The starting design is a 120-residue nanobody directed at a histidine-containing phosphotransfer protein from cotton (Gossypium), and the prediction cannot place it on the target with confidence. All structures and changes in binding here are computed, not measured.

Target sequence: MVGRTEHFVQLINTYCLDVESILAQLASSIDLPEVDFSKLAALAAEVTERSSRIGAEHVRLACVDLMQACEQMQKQKYETFLNALFH

Starting nanobody: QVQLQESGGGLVQAGGSLRLSCAASGSISGIIVMGWYRQAPGKQRELVAHSFDDGRTYYADSVKGRFTISRDNAKNTVYLQMNSLKPEDTAVYYCNAIRMTGYRILGSYWGQGTQVTVSS

Here is the predicted structure of the unmutated complex.
């Protein structure tokens, strides 16, 4: 049976890959002719949930700001917060 | 700017296979992520697969085990091997690339798409 340390490392590795893929989706969506802020907010909410589970608070807080910008349809704020996530 | 050229789409029967290619040209330094998206009629464009410059790959659940993304860094080309195709895979497939320097996104680029049609 996999020990706690190996399980935690696997959780972190899965988190990083999944989050990086979601962040790439967020970055690519801004260049589409029609920006679907509802979908962008859903993707940001998923990163927020996953970040909370492993204590990645800096990522979680940036995603909360991103969801607020999406709700208000503010593309410029969205791009600013998105770049902060790649920090 | 980055230009992306897709190829390899077509008509195939269910259970068949296709291989898509996407060649990147132009200002290609700093392309960290390349990937494939697809858009079926009346639906939003959705992620199919990502290939990261360190070799890691990510797949949408709907294609895991059937599709394989690969990358030839010498040719700046990404491939999508699509096996066990289903009518639900019918869509226009778009190549995407993300350029970065350090932590900053320099741009996200799309190809014009290639049609894949899977008949039953």
């Amino acid at each position: 049976m996999v020990g706690r340390t190996e399980h935690f490392v696997q959780l972190i590795n899965t988190y990083c890959l999944d989050v990086e893929s979601i962040l790439a989706q967020l970055a690519s969506s801004i260049d589409l002719p029609e920006v679907d802020f509802s979908k962008l907010a859903a993707l940001a909410a998923e990163v927020t949930e996953r970040s909370s589970r492993i204590g990645a608070e800096h990522v979680r807080l940036a995603c909360v700001d991103l969801m607020q910008a999406c709700e208000q349809m503010q593309k410029q704020k969205y791009e600013t917060f998105l770049n902060a996530l790649f920090h | 700017q980055v230009q992306l050229q897709e190829s390899g789409g077509g008509l195939v029967q269910a259970g068949g296979s296709l291989r898509l290619s996407c060649a990147a040209s132009g200002s290609i330094s700093g392309i960290i992520v390349m990937g494939w998206y697809r858009q079926a009629p009346g639906k939003q464009r959705e992620l199919v697969a990502h290939s990261f410059d360190d070799g890691r790959t990510y797949y949408a659940d709907s294609v895991k085990g059937r599709f394989t993304i690969s990358r030839d860094n010498a040719k700046n080309t990404v491939y999508l091997q699509m096996n066990s195709l289903k009518p639900e895979d019918t869509a226009v497939y778009y190549c995407n690339a993300i350029r970065m320097t350090g932590y900053r996104i320099l741009g996200s680029y799309w190809g014009q798409g290639t049609q894949v049609t899977v008949s039953s």

Numbering is sequential along each chain rather than by an antibody scheme. Mutations are always in the nanobody, and the baseline is the best design so far.

## Design 1: position 96

N96Q lengthens an amide side chain in CDR3, where no contacts can yet be assigned. Does it improve or worsen predicted binding?

It worsens it. The placement stays uncertain, so no contact explains the drop.

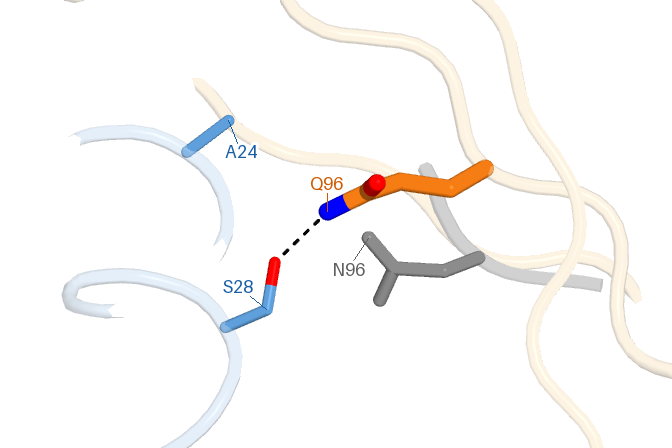
N96Q near target A24 and S28, with the old side chain gray, the new one orange and target residues blue. In every panel, a dashed line is a polar contact in that particular model; the description keeps to bonds found in a majority of the models.

## Design 2: positions 96 and 108

N96W+S108F makes two polar CDR3 residues aromatic, neither having a known partner. Is the prediction better, worse or a tie?

Worse. There is still no reliable pose to suggest why.

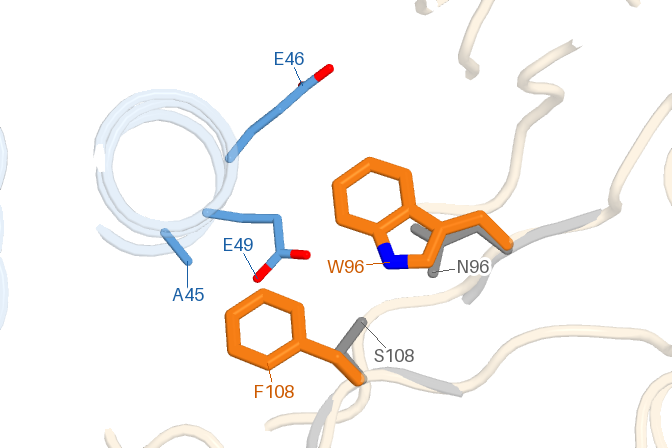
N96W+S108F near target A45, E46 and E49, with the old binder laid onto the new pose.

## Design 3: positions 32 and 105

I32W+I105V enlarges one unplaced isoleucine in CDR1 and trims another in CDR3. Does predicted binding retain, exceed or fall short of the baseline level?

It exceeds it, and this becomes the baseline. A pose emerges, with W32 against target E20, A24 and F86, and V105 also on F86. A broad indole ring plausibly covers the surface beside a small alanine well, though this design cannot separate the two mutations.

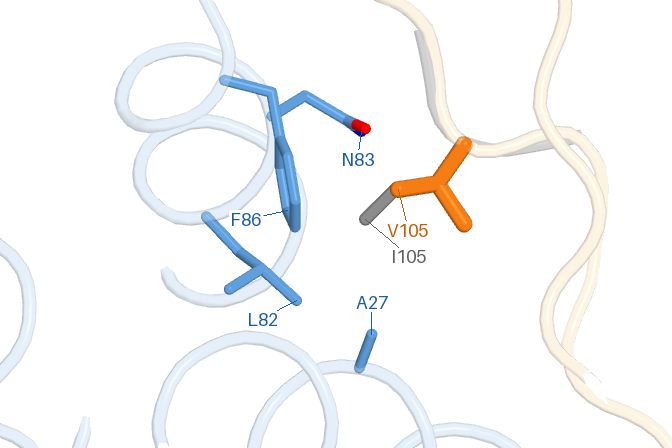
I105V with target A27, L82, N83 and F86.

## Design 4: positions 32 and 108

W32K+S108H replaces that tryptophan and a serine that touches target S28 and D31, hydrogen-bonding with both. Is predicted binding diminished?

Yes, and the pose becomes uncertain again. Lysine may be a poor substitute for the ring, histidine may crowd the serine's site, or both.

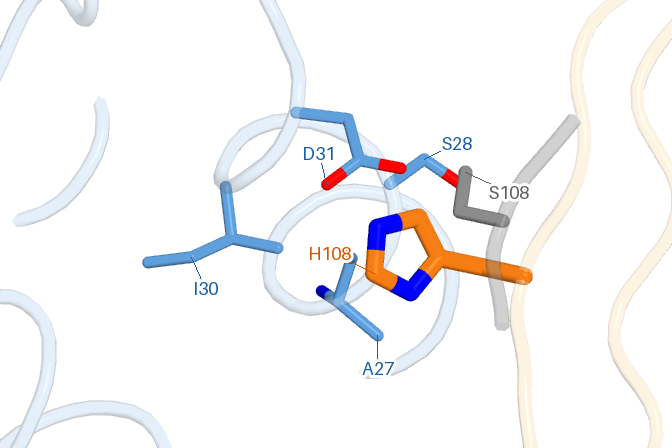
S108H with target A27, S28, I30 and D31.

## Design 5: positions 98, 103 and 105

I98V+Y103S+V105L alters three CDR3 residues. I98 rests on target A24 and A27, Y103 grazes N83, F86 and H87, and V105 meets F86. Would the modelled complex be more or less stable?

More stable, and all three are carried forward. L105 spans target A27, L82 and F86, S103 hydrogen-bonds to H87, and V98 only brushes A24, A27 and S28. Nanobody N96 takes over from Y37 in bonding to target S28, S108 trades a backbone bond to target D31 for a side-chain one, and H50 leaves target A24. Leucine's reach across a nonpolar patch may help, but no mutation is tested alone.

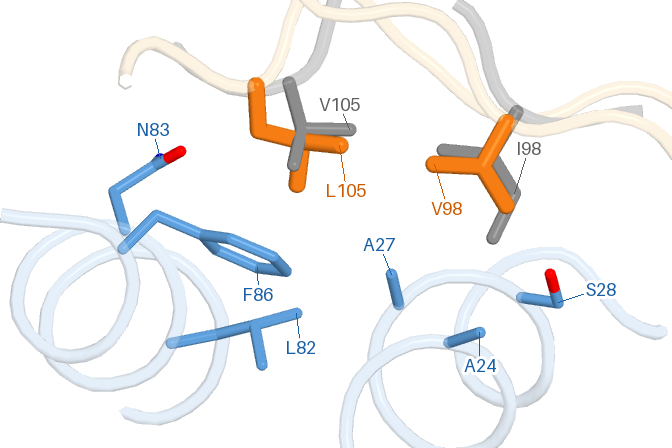
V105L and I98V with target A24, A27, S28, L82, N83 and F86.

## Design 6: positions 32, 103 and 108

W32I+S103Y+S108T removes the ring lying on target E20, A24 and F86, the serine bonded to H87, and the serine bonded to D31 and the A27 backbone. Is binding predicted to be better or worse?

Worse. I32 finds no lasting partner, and Y103 leans on target H87 without a hydrogen bond. T108 keeps the bond to target D31 and packs against A27 and S28, while V98 settles on target A24. The lost ring is a plausible cause, among several.

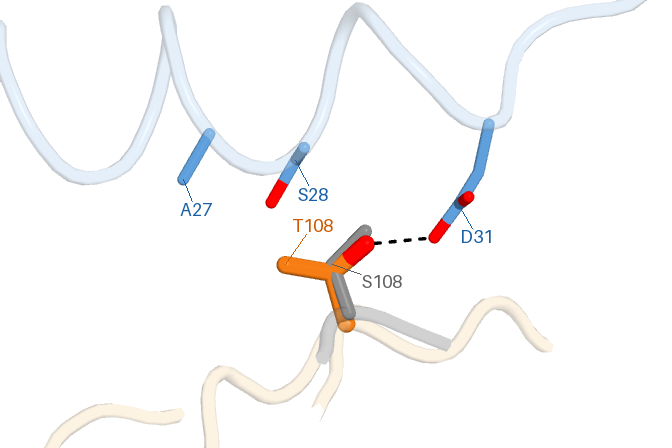
S108T with target A27, S28 and D31.

## Design 7: positions 57 and 58

T57Y+Y58A shifts a tyrosine along CDR2. T57 skims target L17, while Y58 covers L17, D18 and S21. Does this improve or worsen predicted binding?

Neither; it looks neutral, and the baseline stays. Y57 still only skims target L17, and A58 retains that contact alone. Nanobody S108 gains a backbone bond to target D31 as R45 loses one to K39. The ring at 58 seems dispensable here, unless other changes compensate.

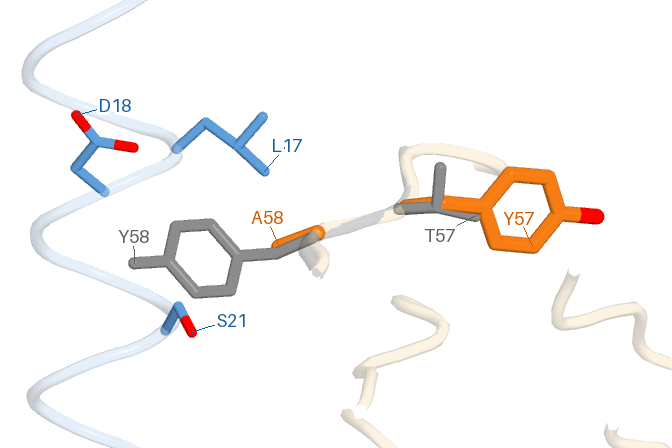
Y58A and T57Y with target L17, D18 and S21.

## Design 8: positions 102 and 108

G102T+S108T changes a CDR3 glycine with no stable contact and the serine that touches target S28 and bonds to D31 and the A27 backbone. Is the prediction better, worse or a tie?

Better, and both mutations join the baseline. T102 lightly touches target F86. T108 gives up the bond to target A27 but packs on it and S28, still bonding to D31. Threonine may suit this spot by adding a methyl while keeping a hydroxyl, though replacing glycine could also steady the loop.

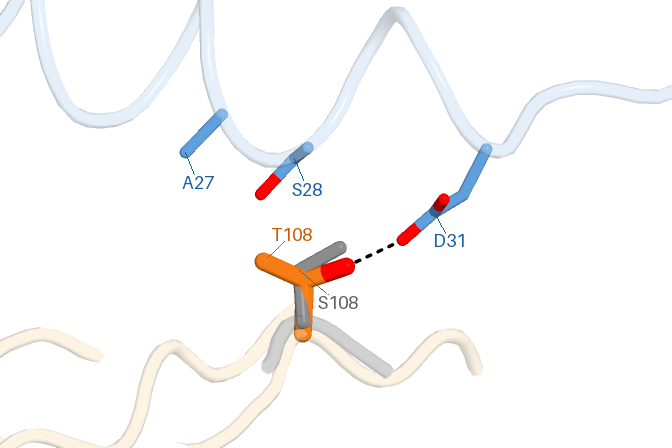
S108T with target A27, S28 and D31.

## Design 9: positions 32 and 108

W32I+T108S takes the tryptophan off target E20, A24 and F86 and the threonine's methyl away from the A27 and S28 region. Does predicted binding retain, exceed or fall short of the baseline level?

It falls far short. I32 makes no steady contact, and nanobody Q44 leaves target D36. S108 hydrogen-bonds to target A27 and D31, but these bonds apparently cannot offset the lost packing.

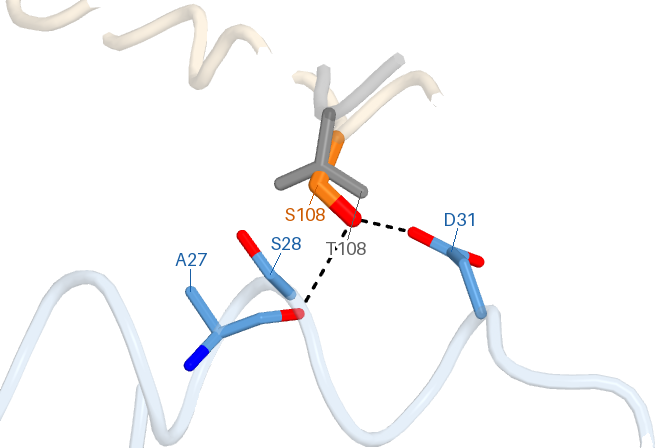
T108S with target A27, S28 and D31.

## Design 10: positions 58 and 96

Y58T+N96D replaces the tyrosine on target L17, D18 and S21 and the asparagine bonded to S28. Is predicted binding diminished?

Yes. T58 touches target L17 and S21 and bonds to the latter, while D96 still bonds to S28. Nanobody H50 gains target A24, and Q44 loses D36. Since design 7 tolerates alanine at 58, suspicion falls on placing a negative charge at 96 against an already acidic face, though that is unproven.

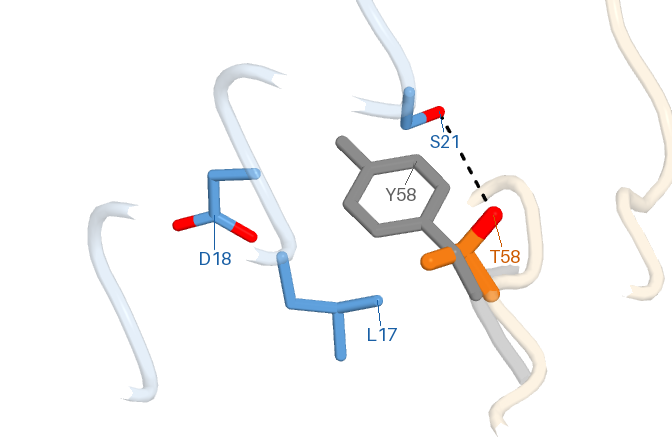
Y58T with target L17, D18 and S21.

## Design 11: position 100

M100K puts a positive charge on a CDR3 residue that lies against target F86. Would the modelled complex be more or less stable?

More stable, making this the baseline. K100 lies against the same ring, so the contacts do not explain the gain. Lysine's carbon chain may preserve the packing while its charge complements the acidic target.

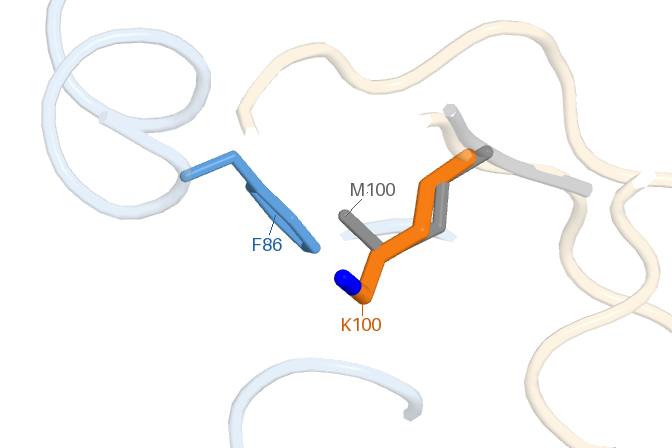
M100K with target F86.

## Design 12: position 52

F52T shrinks a CDR2 residue that covers target L17, E20 and S21. Is binding predicted to be better or worse?

Far worse. T52 reaches only target E20, and nanobody Y58 loses L17 and D18 while Y37 loses Q25. New contacts, a W32 bond to target E20 and V33 against target A24, do not compensate. The phenylalanine probably both covers the helix and supports its neighbors.

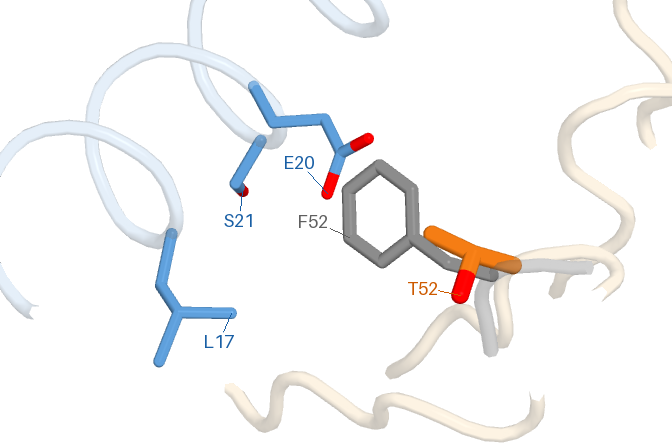
F52T with target L17, E20 and S21.

## Design 13: position 32

W32T alone replaces the ring on target E20, A24 and F86 with a small polar side chain. Does it improve or worsen predicted binding?

It worsens it. T32, like isoleucine before it, has no lasting contact. This isolates the tryptophan's contribution, which likely comes from being large enough to bridge two target helices.

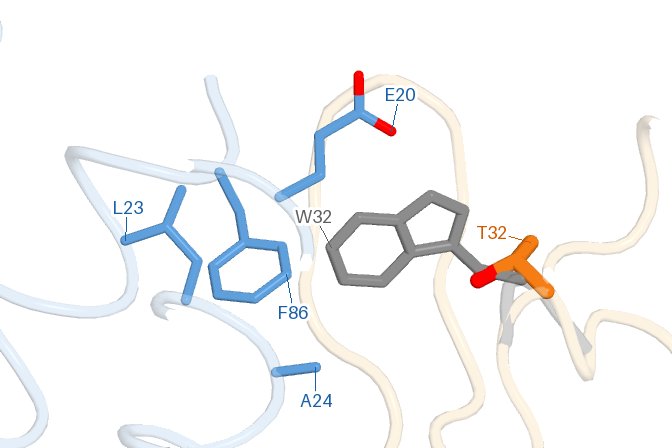
W32T with target E20, L23, A24 and F86.

## Design 14: positions 56 and 103

R56M+S103M replaces a CDR2 arginine, which touches target L17 and forms a salt bridge with E20, and a serine with a backbone bond to target H87. Is the prediction better, worse or a tie?

Much worse. M56 keeps target L17 but cannot form the salt bridge, and M103 hardly reaches H87. Nanobody L105 loses target A27 as L106 picks up F86. Either lost polar interaction could be responsible.

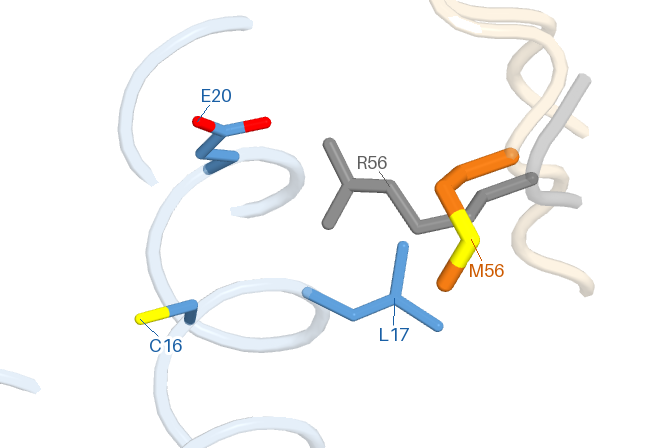
R56M with target C16, L17 and E20.

## Design 15: positions 52 and 103

F52Q+S103L swaps the ring on target L17, E20 and S21 for an amide, and the serine at target H87 for a leucine. Does predicted binding retain, exceed or fall short of the baseline level?

It falls far short, and the nanobody can no longer be placed reliably. This fits the need for a ring at 52 suggested by design 12, though L103 may contribute.

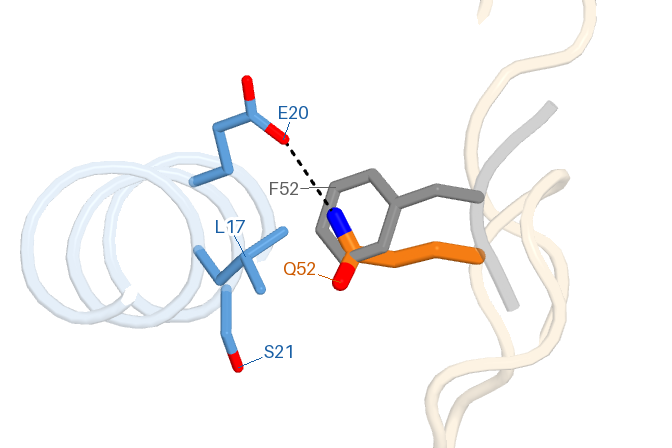
F52Q with target L17, E20 and S21.

## Design 16: positions 56 and 58

R56I+Y58E removes the arginine paired with target E20 and the tyrosine on L17, D18 and S21. Is predicted binding diminished?

Yes, severely, and no dependable pose remains. Losing a positive charge and adding a negative one near target D18 and E20 probably turns attraction into repulsion.

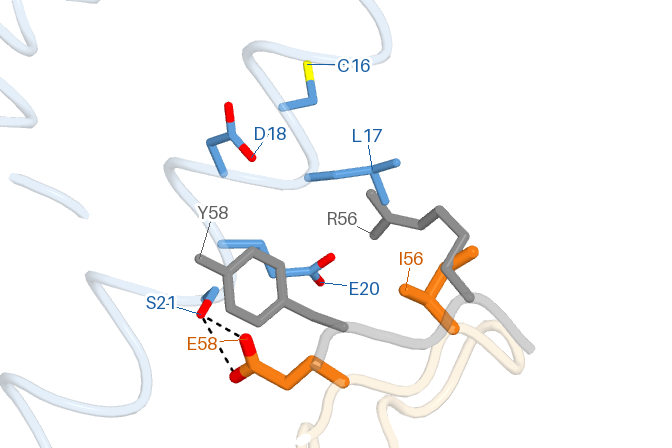
Y58E and R56I with target C16, L17, D18, E20 and S21.

## What the target wants

The best overall is design 11, which differs from the start by I32W+I98V+M100K+G102T+Y103S+I105L+S108T. Its predicted binding is far better than the start's, with a moderately confident interface.

Final nanobody: QVQLQESGGGLVQAGGSLRLSCAASGSISGIWVMGWYRQAPGKQRELVAHSFDDGRTYYADSVKGRFTISRDNAKNTVYLQMNSLKPEDTAVYYCNAVRKTTSRLLGTYWGQGTQVTVSS

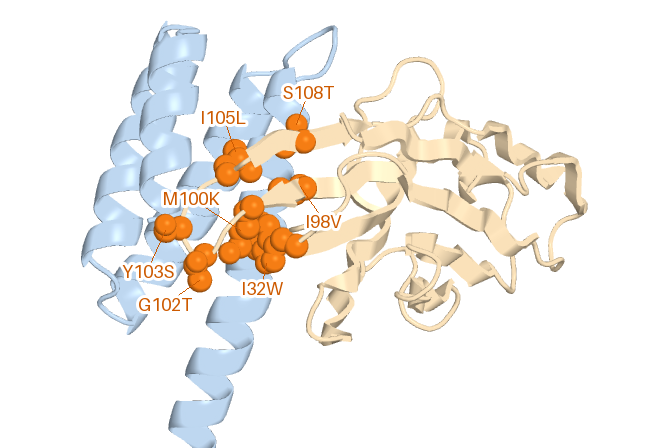
The final complex, with the target pale blue, the nanobody pale orange and side chains that differ from the start as orange spheres.

The predictions favor a binder lying along the target helix from L17 to S28 and reaching across to F86. The clearest preferences are for aromatic residues at two nanobody positions: W32, bridging target E20, A24 and F86, and F52, covering L17, E20 and S21. Lysine is also preferred to methionine at 100, beside target F86.

Evidence from combined mutations supports arginine at 56 for target E20, leucine at 105 for A27 and F86, a small serine at 103 beside H87, and threonine at 108 for A27, S28 and D31. A neutral asparagine at 96 bonds to target S28, while position 58 appears more forgiving of size. Nanobody H50 and framework residues Y37, Q44, R45, L47 and W110 complete the interface but are untested.

The predictions argue against shrinking the rings at 32 and 52 and, less directly, against removing the charge at 56, enlarging 103, or placing acidic residues at 58 or 96 on this acidic target face.